# An antibody Fv against a Streptococcus sobrinus response regulator

The target is a signal transduction response regulator from Streptococcus sobrinus, annotated as containing a propionate catabolism activator N-terminal domain. Its sequence, possibly one domain of the protein, is: MMPTVKVLGIAPYRELQQSMSEVSKQFPDIEIDTCLANLDSAKEIVKSVSPHQYDAILSRGGTADLIKDMINIPVIDVSISL

The starting antibody Fv is: VH: QVQLVQSGAEVKKPGSSVKVSCKASGGTISDFIISWVRQAPGQGLEWMGWILGKFVLLNYAQKFQGRVIITADESSNTAYMELNSLKSEDTAVYYCAKHESDDDSDELIKSNMFMAIWGQGTMVTVSS VL: DIVLTQTPLSLPVSLGDQASISCRSSQSLVDSDGNNLLHWYLQKPGQSPKLLIYKASNRFSGVPDRFSGSGSGTDFTLKISRVEAEDLGVYFCSQNGKGPPYTFGAGTKLELK

Folding the sequences together gives this model.
């Protein structure tokens, strides 16, 4: 029996947040919470996340680089190219 | 004391959208985790999603992903649930509910939270 | 999805009776801290649900002590020691612990004989 993988998605804009939310539909074993956050808000959120609350964080670019140093769980950089 | 007051009943045609409001008193809605739950006539309860408005922190039930938009507006102290592309099976009473927890940790989202305070419900009827 | 199975679906009683309602979960509801993430609600006719018991056994504020919850893991029970008229309605169990979606039992209607 495998537990649900809990993921936090930190998006700088609503379209990315929506895309992250829609991804959960494709992966039934993944629970994804998403938020809209600039760099300062992302720091606030990560400081308020307990070590046990999420198995991974999805983030983008400079935000991903910053928060990797703040938390002991994997931070996955979602680079979206057109 | 926190209270949640919802908008009035709505009658809608298939294919249209509905936006239900949930106004908070006794607290600031963007600090709350608010769920939306629906109940079809003679049926049980079905969870749709939640929001923590402060960060637009969202979780949608997969069944409703792509059709539901949950928002919170701090200036009006009101949460909203919008359901698009309505079908007759969407006929239900829609509730908002505030989560609480007995955990005094600093976590934003606590796994041991529960829906403590409920709005009065909003009947949405979808008929052709 | 975690399925919650309530029994019975209908429970006819006389006032003053004891009542017992069962909720069985398709998966364990114990979190990593040992909490049982199973909650009980009462919905009276024409009203919204009201929280009675949270985390299997904790009475919510203002709930009379004739209501008690017990159980762990997958099997849970709500008991009413002496049924009063204001207790009539539909009882739901709910879970929010093991992943989306959060789910509810089908309900148990507590009604007069």
């Amino acid at each position: 029996m495998m537990p649900t993988v809990k993921v936090l998605g930190i998006a700088p804009y609503r379209e990315l947040q929506q895309s992250m939310s829609e991804v959960s539909k494709q992966f039934p074993d993944i629970e994804i919470d998403t938020c809209l956050a600039n760099l300062d808000s992302a720091k606030e959120i990560v400081k308020s996340v307990s070590p046990h609350q999420y198995d991974a964080i999805l983030s983008r670019g400079g935000t991903a680089d910053l928060i990797k140093d703040m938390i002991n769980i994997p931070v996955i950089d979602v680079s979206i190219s057109l | 004391q926190v209270q949640l007051v919802q908008s009035g009943a709505e009658v809608k045609k298939p294919g249209s959208s509905v936006k239900v409001s949930c106004k908070a008193s006794g607290g600031t809605i963007s600090d709350f985790i608010i769920s939306w739950v629906r109940q079809a006539p003679g049926q049980g309860l079905e969870w749709m999603g939640w929001i923590l408005g402060k960060f637009v922190l969202l979780n949608y039930a997969q069944k409703f992903q792509g059709r539901v938009i949950i928002t919170a507006d701090e200036s009006s102290n009101t949460a909203y649930m919008e359901l698009n592309s309505l079908k007759s099976e969407d006929t239900a009473v829609y509730y908002c509910a505030k989560h609480e927890s007995d955990d005094d940790s600093d976590e934003l989202i606590k796994s041991n939270m529960f829906m403590a305070i409920w709005g009065q419900g909003t009947m949405v009827t979808v008929s052709s | 999805d975690i399925v919650l199975t309530q029994t019975p679906l209908s429970l006819p009683v006389s006032l003053g009776d004891q009542a017992s309602i069962s909720c069985r979960s398709s998966q364990s509801l114990v979190d990593s801290d040992g909490n049982n993430l199973l909650h009980w609600y009462l919905q009276k006719p024409g009203q919204s649900p009201k929280l009675l018991i949270y985390k299997a056994s904790n009475r919510f504020s203002g709930v009379p002590d004739r209501f008690s919850g017990s159980g762990s893991g997958t099997d849970f029970t709500l008991k009413i020691s002496r049924v009063e008229a204001e207790d009539l309605g539909v009882y739901f169990c709910s879970q929010n612990g093991k992943g989306p979606p959060y789910t509810f039992g089908a309900g148990t209607k507590l009604e007069l004989k």

Numbering is sequential along each chain and follows no antibody scheme. Heavy-chain CDR-H2 lies along the target strand from E31 to L36, pairing with its backbone and reaching the helix that carries S41, E44 and I45. CDR-H3 meets the end of that helix and the following loop, from target S48 to Q53. Light-chain CDR-L3 touches target E31, while the heavy-chain framework rests against target S21, S24 and K25.

However reasonable they look, all structures and binding effects here are computed, and none is measured.

## CDR-H3 at the target loop and CDR-H2 along the strand

What does heavy-chain E107F, in CDR-H3, do to the starting design?

The mutant is predicted to bind better and becomes the current lead. The glutamate touches and hydrogen-bonds to target S50, whereas the phenylalanine spreads across S48, V49, S50 and P51. Nearby, heavy-chain I109 trades a backbone hydrogen bond to target Q53 for backbone pairing with S48 and S50, although some packing on target S41 and I45 is lost. A broad ring probably covers this loop more effectively than a charged side chain does.

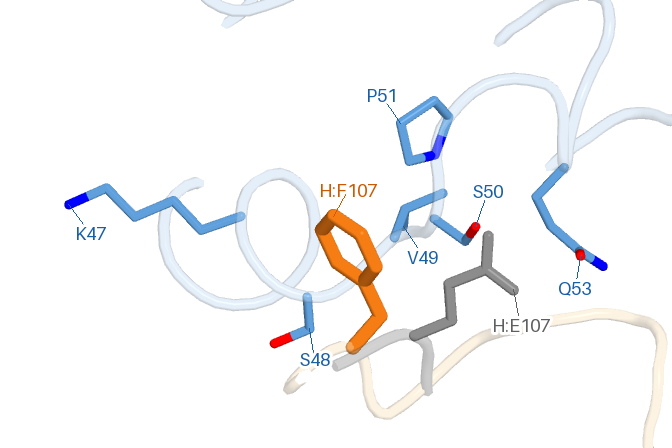
Heavy-chain E107F beside target S48, V49, S50 and P51, with the old side chain gray, the new one orange and target residues blue. Each close-up shows one of several predicted models, with close polar atoms joined by dashes; the discussion ignores those that don't recur across predictions.

How do heavy-chain L58P and F107P fare together?

This design underperforms badly in silico. In the current lead, heavy-chain L58 pairs with the backbone of target T34 and F107 covers the target loop, but the mutant cannot be placed reliably. Proline lacks a backbone NH and restricts the chain, so either mutation could be responsible.

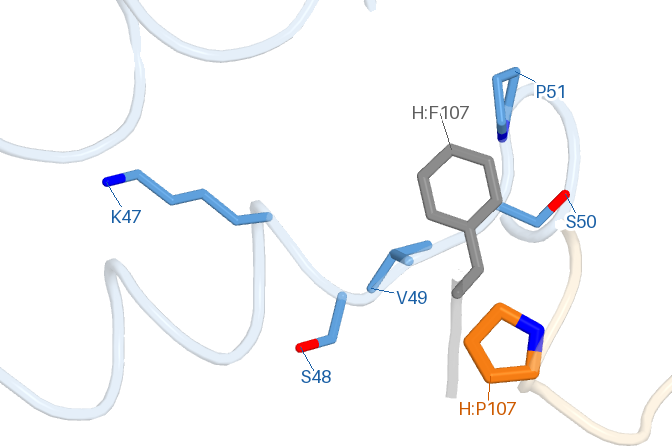
Heavy-chain F107P from the double mutant, laid onto the earlier pose near target K47 to P51.

What about heavy-chain F107P alone?

It is predicted to bind far worse, again without a dependable structure. This mutation is therefore enough to cause a large loss, plausibly by removing the ring from target S48 to P51 and bending CDR-H3. The cost of heavy-chain L58P remains unknown.

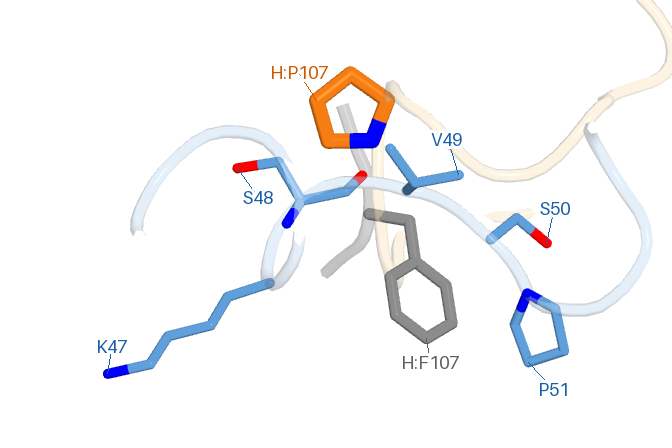
Heavy-chain F107P superimposed on the earlier pose, with target K47 to P51.

What follows from combining heavy-chain L58I and I109V?

The pair outperforms the current lead in silico, and both mutations are carried forward. Heavy-chain I58 keeps the backbone hydrogen bond to target T34. The smaller V109 only grazes target Q53, giving up the isoleucine's backbone pairing with S48 and S50 and its packing against S48, V49 and Y54. Heavy-chain F55 and L108 recover their contacts with target S41 and I45, respectively, while several other contacts fade. The antibody may settle more comfortably on the helix, but the contacts do not clearly explain the gain, and this comparison cannot divide the credit.

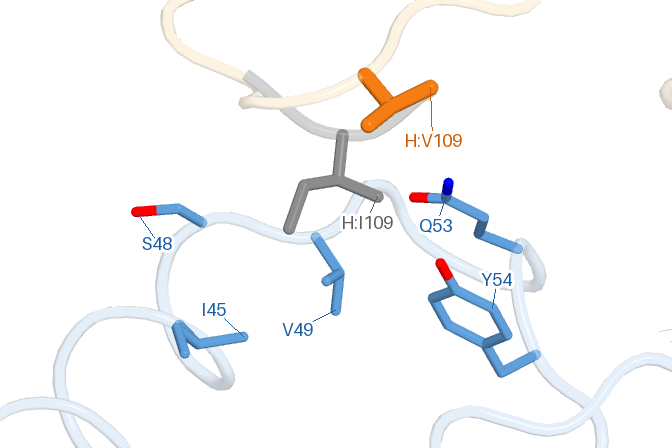
Heavy-chain I109V with target I45, S48, V49, Q53 and Y54.

How does CDR-H3 respond to heavy-chain S105D with F107H?

Predicted binding is far worse, and no trustworthy complex emerges. Heavy-chain S105 has no lasting target contact in the current lead, whereas F107 lies against target V49, S50 and P51. Suspicion falls on the smaller, more polar histidine, though the added negative charge could also contribute.

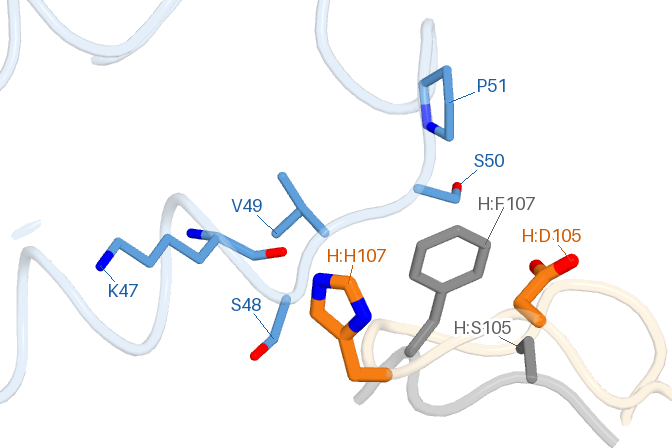
Heavy-chain F107H and S105D laid onto the earlier pose, with target K47 to P51.

## Around target D33, K6 and Q53

What is the effect of heavy-chain W50Y in CDR-H2?

This design is predicted to bind better and takes over as the current lead. Tryptophan simply rests against target D33, while tyrosine keeps that contact and adds a hydrogen bond. Heavy-chain L57 also regains its contact with D33. The likely advantage is that tyrosine offers both a ring for packing and a hydroxyl suited to the carboxylate.

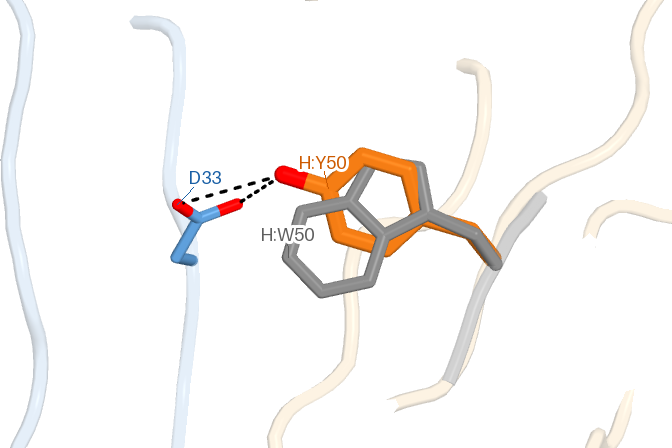
Heavy-chain W50Y next to target D33.

What happens when heavy-chain S111D accompanies light-chain K98R?

Together they outperform the current lead in silico, so both are kept. In CDR-H3, S111 has no persistent target contact, and the aspartate just brushes target Q53. In CDR-L3, arginine preserves the lysine's backbone hydrogen bond to target K6. So little changes that the contacts leave the improvement unexplained. Longer-range electrostatics or loop shape might matter, through either mutation.

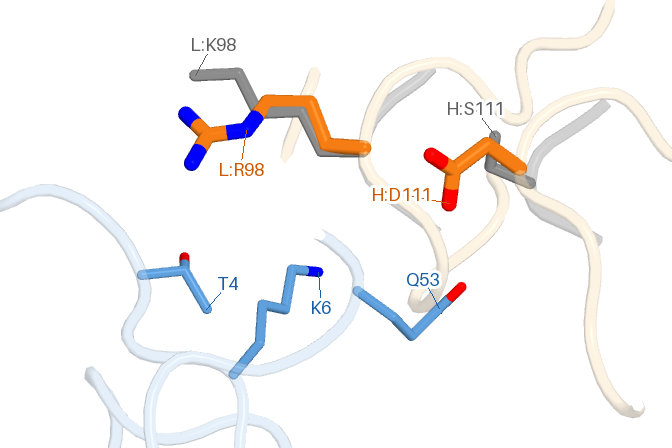
Light-chain K98R and heavy-chain S111D with target T4, K6 and Q53.

## The heavy-chain contacts with strand and loop

Where does heavy-chain I58S with F107L leave the design?

It underperforms by a wide margin in silico, and its position on the target is uncertain. Leucine is hydrophobic but lacks the flat face that phenylalanine presents to target S48 through P51. Serine could in principle keep the backbone bond to target T34, yet it removes bulk that may support CDR-H2. Either change could account for the loss.

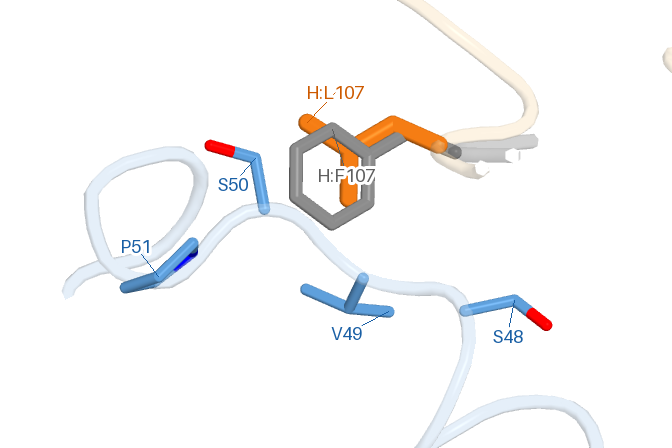
Heavy-chain F107L overlaid on the earlier pose beside target S48 to P51.

How does heavy-chain F107P behave in the current lead, with its accumulated mutations?

Once more it is predicted to bind far worse. The ring that covers target S48 to P51 is gone, and no reliable arrangement is found. The gains made elsewhere evidently do not compensate for proline here.

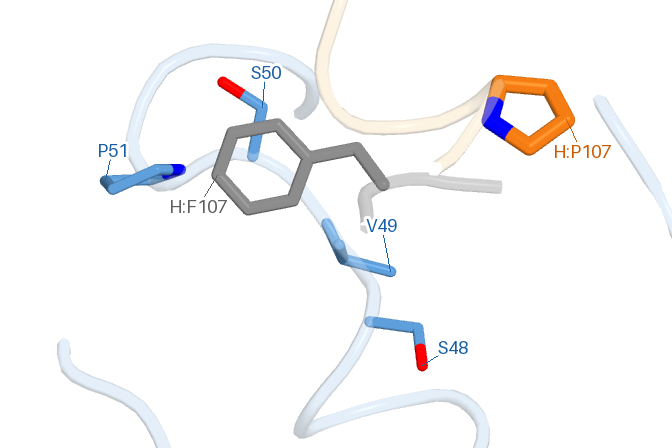
Heavy-chain F107P placed on the earlier pose alongside target S48 to P51.

What comes of restoring tryptophan through heavy-chain Y50W?

The reversion underperforms heavily in silico. Tryptophan still touches target D33 but loses the hydrogen bond, which supports the idea that the tyrosine hydroxyl matters. This loss is larger than the earlier gain from the opposite mutation, a difference the contacts do not explain.

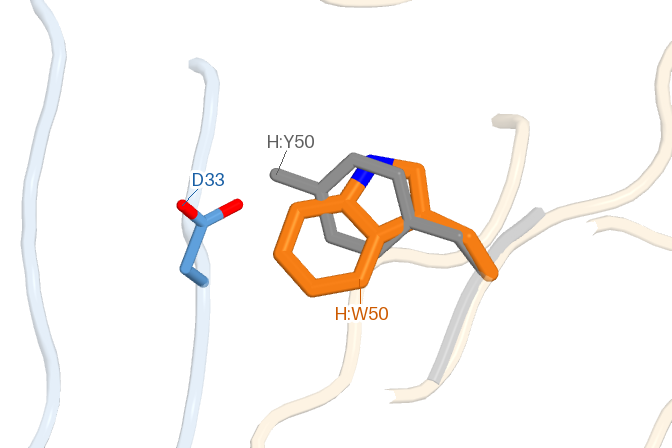
Heavy-chain Y50W beside target D33.

How do the heavy-chain CDR-H3 mutations H99D and F107H act together?

The design is predicted to bind worse. Neither histidine nor aspartate at heavy-chain 99 holds a target contact. H107 stays against target S48, V49 and S50 but misses P51, and heavy-chain L108 loses target I45. Aromatic rings often stack favorably on proline, so losing P51 is a plausible cost, although an indirect effect of H99D cannot be excluded.

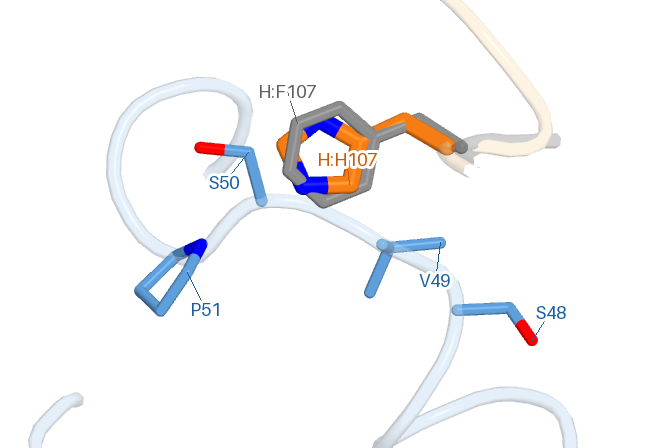
Heavy-chain F107H with target S48, V49, S50 and P51.

## CDR-L3 and the heavy-chain loops

What if heavy-chain F107H is paired with light-chain P100S?

This pairing is predicted to bind far worse and gives no dependable picture of the complex. It alters both the ring on the target loop and the CDR-L3 proline against target E31. Disturbing separate parts of the interface may compound the damage, but their shares cannot be read from this design.

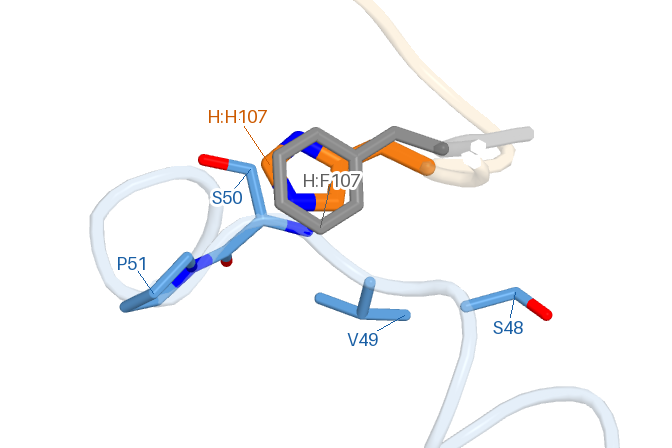
Heavy-chain F107H laid onto the earlier pose near target S48 to P51.

What does heavy-chain S105D do by itself?

Predicted binding is about the same, and the current lead stays. Neither side chain makes a lasting target contact. Elsewhere, heavy-chain V109 gains backbone pairing with target S48 and contact with V49, and heavy-chain F55 shifts from target S41 to S48, while some packing on target S24 and I45 disappears. This neutral result points to F107H as the main liability in the earlier pairing with S105D, although the background has since changed.

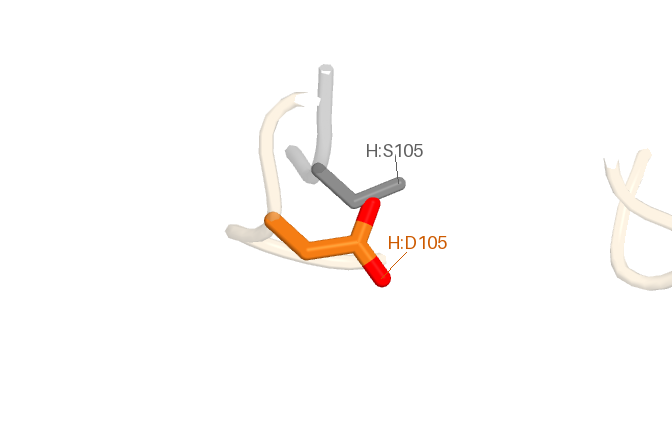
Heavy-chain S105D, with no target residue near enough to be drawn.

How does heavy-chain F107M with D111G compare?

It underperforms severely in silico, and its contacts cannot be assigned with confidence. Methionine replaces the rigid ring on target S48 to P51 with a flexible chain, and glycine removes a side chain that only skims target Q53. Both could make CDR-H3 less ordered, so neither takes the blame alone.

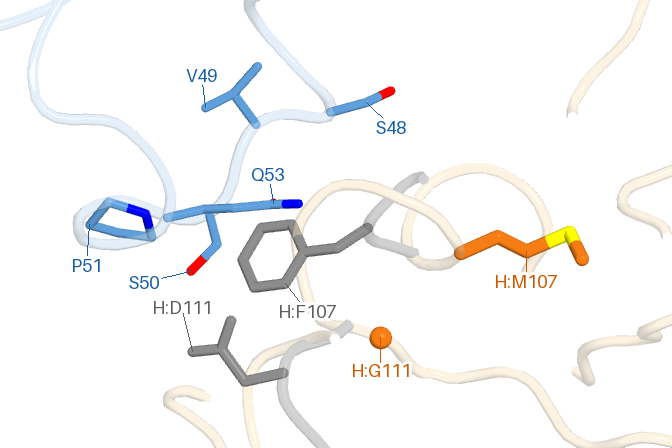
Heavy-chain F107M and D111G superimposed on the earlier pose, with target S48 to P51 and Q53.

What is the result of light-chain P100S alone?

The mutant is predicted to bind worse. Serine keeps the contact with target E31 and even adds a backbone hydrogen bond to it. However, heavy-chain Y50 loses its packing against target D33, and heavy-chain N59 loses a hydrogen bond to the backbone of target I32. Proline may hold CDR-L3 in a shape that supports these neighbors, which would outweigh the new bond.

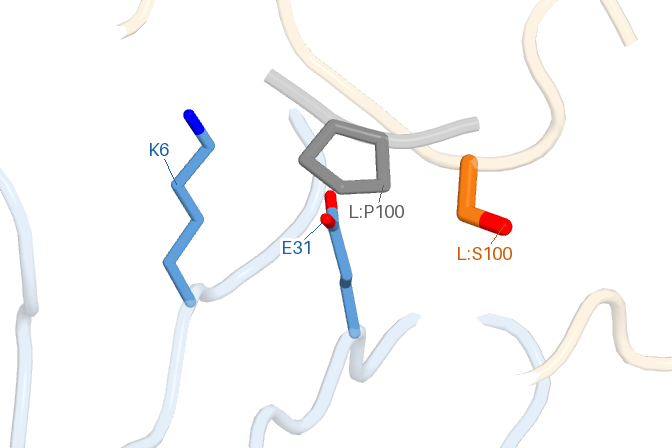
Light-chain P100S with target K6 and E31.

What happens when heavy-chain I58L restores the original leucine?

The design performs about equally in silico, so isoleucine stays. Both residues pair with the backbone of target T34. Heavy-chain V109 gains packing on target Q53, while heavy-chain Q62 loses packing on target S24. The tie hints that I109V drives the earlier gain from L58I with I109V, though valine is never tested alone.

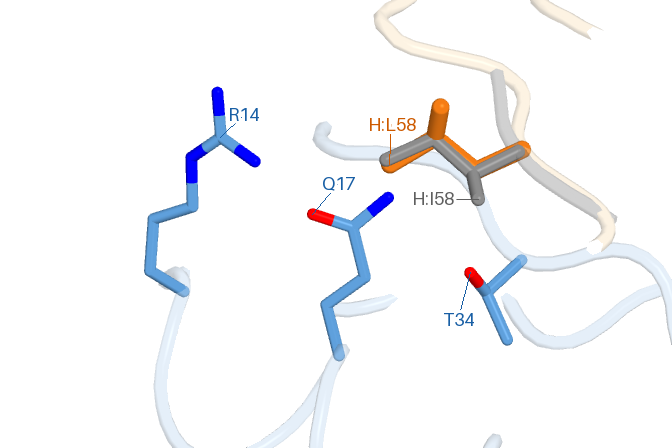
Heavy-chain I58L with target R14, Q17 and T34.

## The whole interface

The best design carries heavy-chain W50Y, L58I, E107F, I109V and S111D, with light-chain K98R. It is predicted to bind far better than the starting design, and its interface is modelled with confidence.

Its sequence is: VH: QVQLVQSGAEVKKPGSSVKVSCKASGGTISDFIISWVRQAPGQGLEWMGYILGKFVLINYAQKFQGRVIITADESSNTAYMELNSLKSEDTAVYYCAKHESDDDSDFLVKDNMFMAIWGQGTMVTVSS VL: DIVLTQTPLSLPVSLGDQASISCRSSQSLVDSDGNNLLHWYLQKPGQSPKLLIYKASNRFSGVPDRFSGSGSGTDFTLKISRVEAEDLGVYFCSQNGRGPPYTFGAGTKLELK

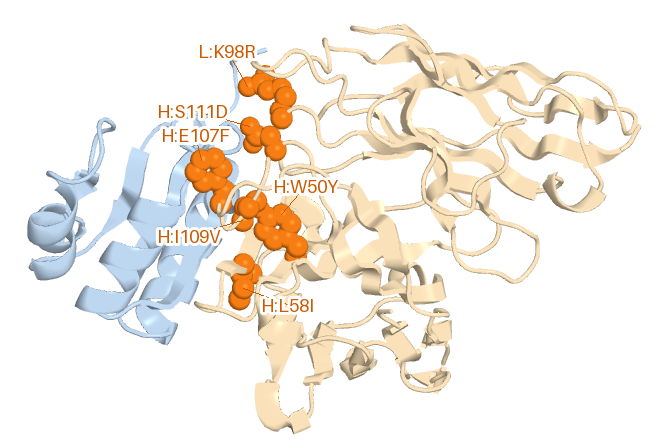
The final complex, with the target pale blue, the binder pale orange and side chains that differ from the start as orange spheres.

The predictions favor a binder with aromatic anchors on both the target loop and the strand. Phenylalanine at heavy-chain 107 covers target S48 to P51, with L108 beside it on target I45 and S48. Tyrosine at heavy-chain 50 both touches and hydrogen-bonds to target D33, and proline is preferred to serine at light-chain 100, against target E31.

Between the anchors, heavy-chain F55 and I58 pair with the backbone of target L36 and T34, and leucine serves about as well at 58. Heavy-chain K54 forms a salt bridge with target E44, V56 and L57 supply hydrophobic packing along the strand, and N59 hydrogen-bonds to target E31, I32 and D33. Of these heavy-chain positions only 58 is varied, so the case for the others rests on modelled contacts.

The predictions argue against proline or glutamate at heavy-chain 107 and tryptophan at heavy-chain 50. Histidine, leucine and methionine at 107 also appear only in underperforming designs, though always alongside another mutation. Heavy-chain 105, which makes no lasting target contact, accepts either serine or aspartate.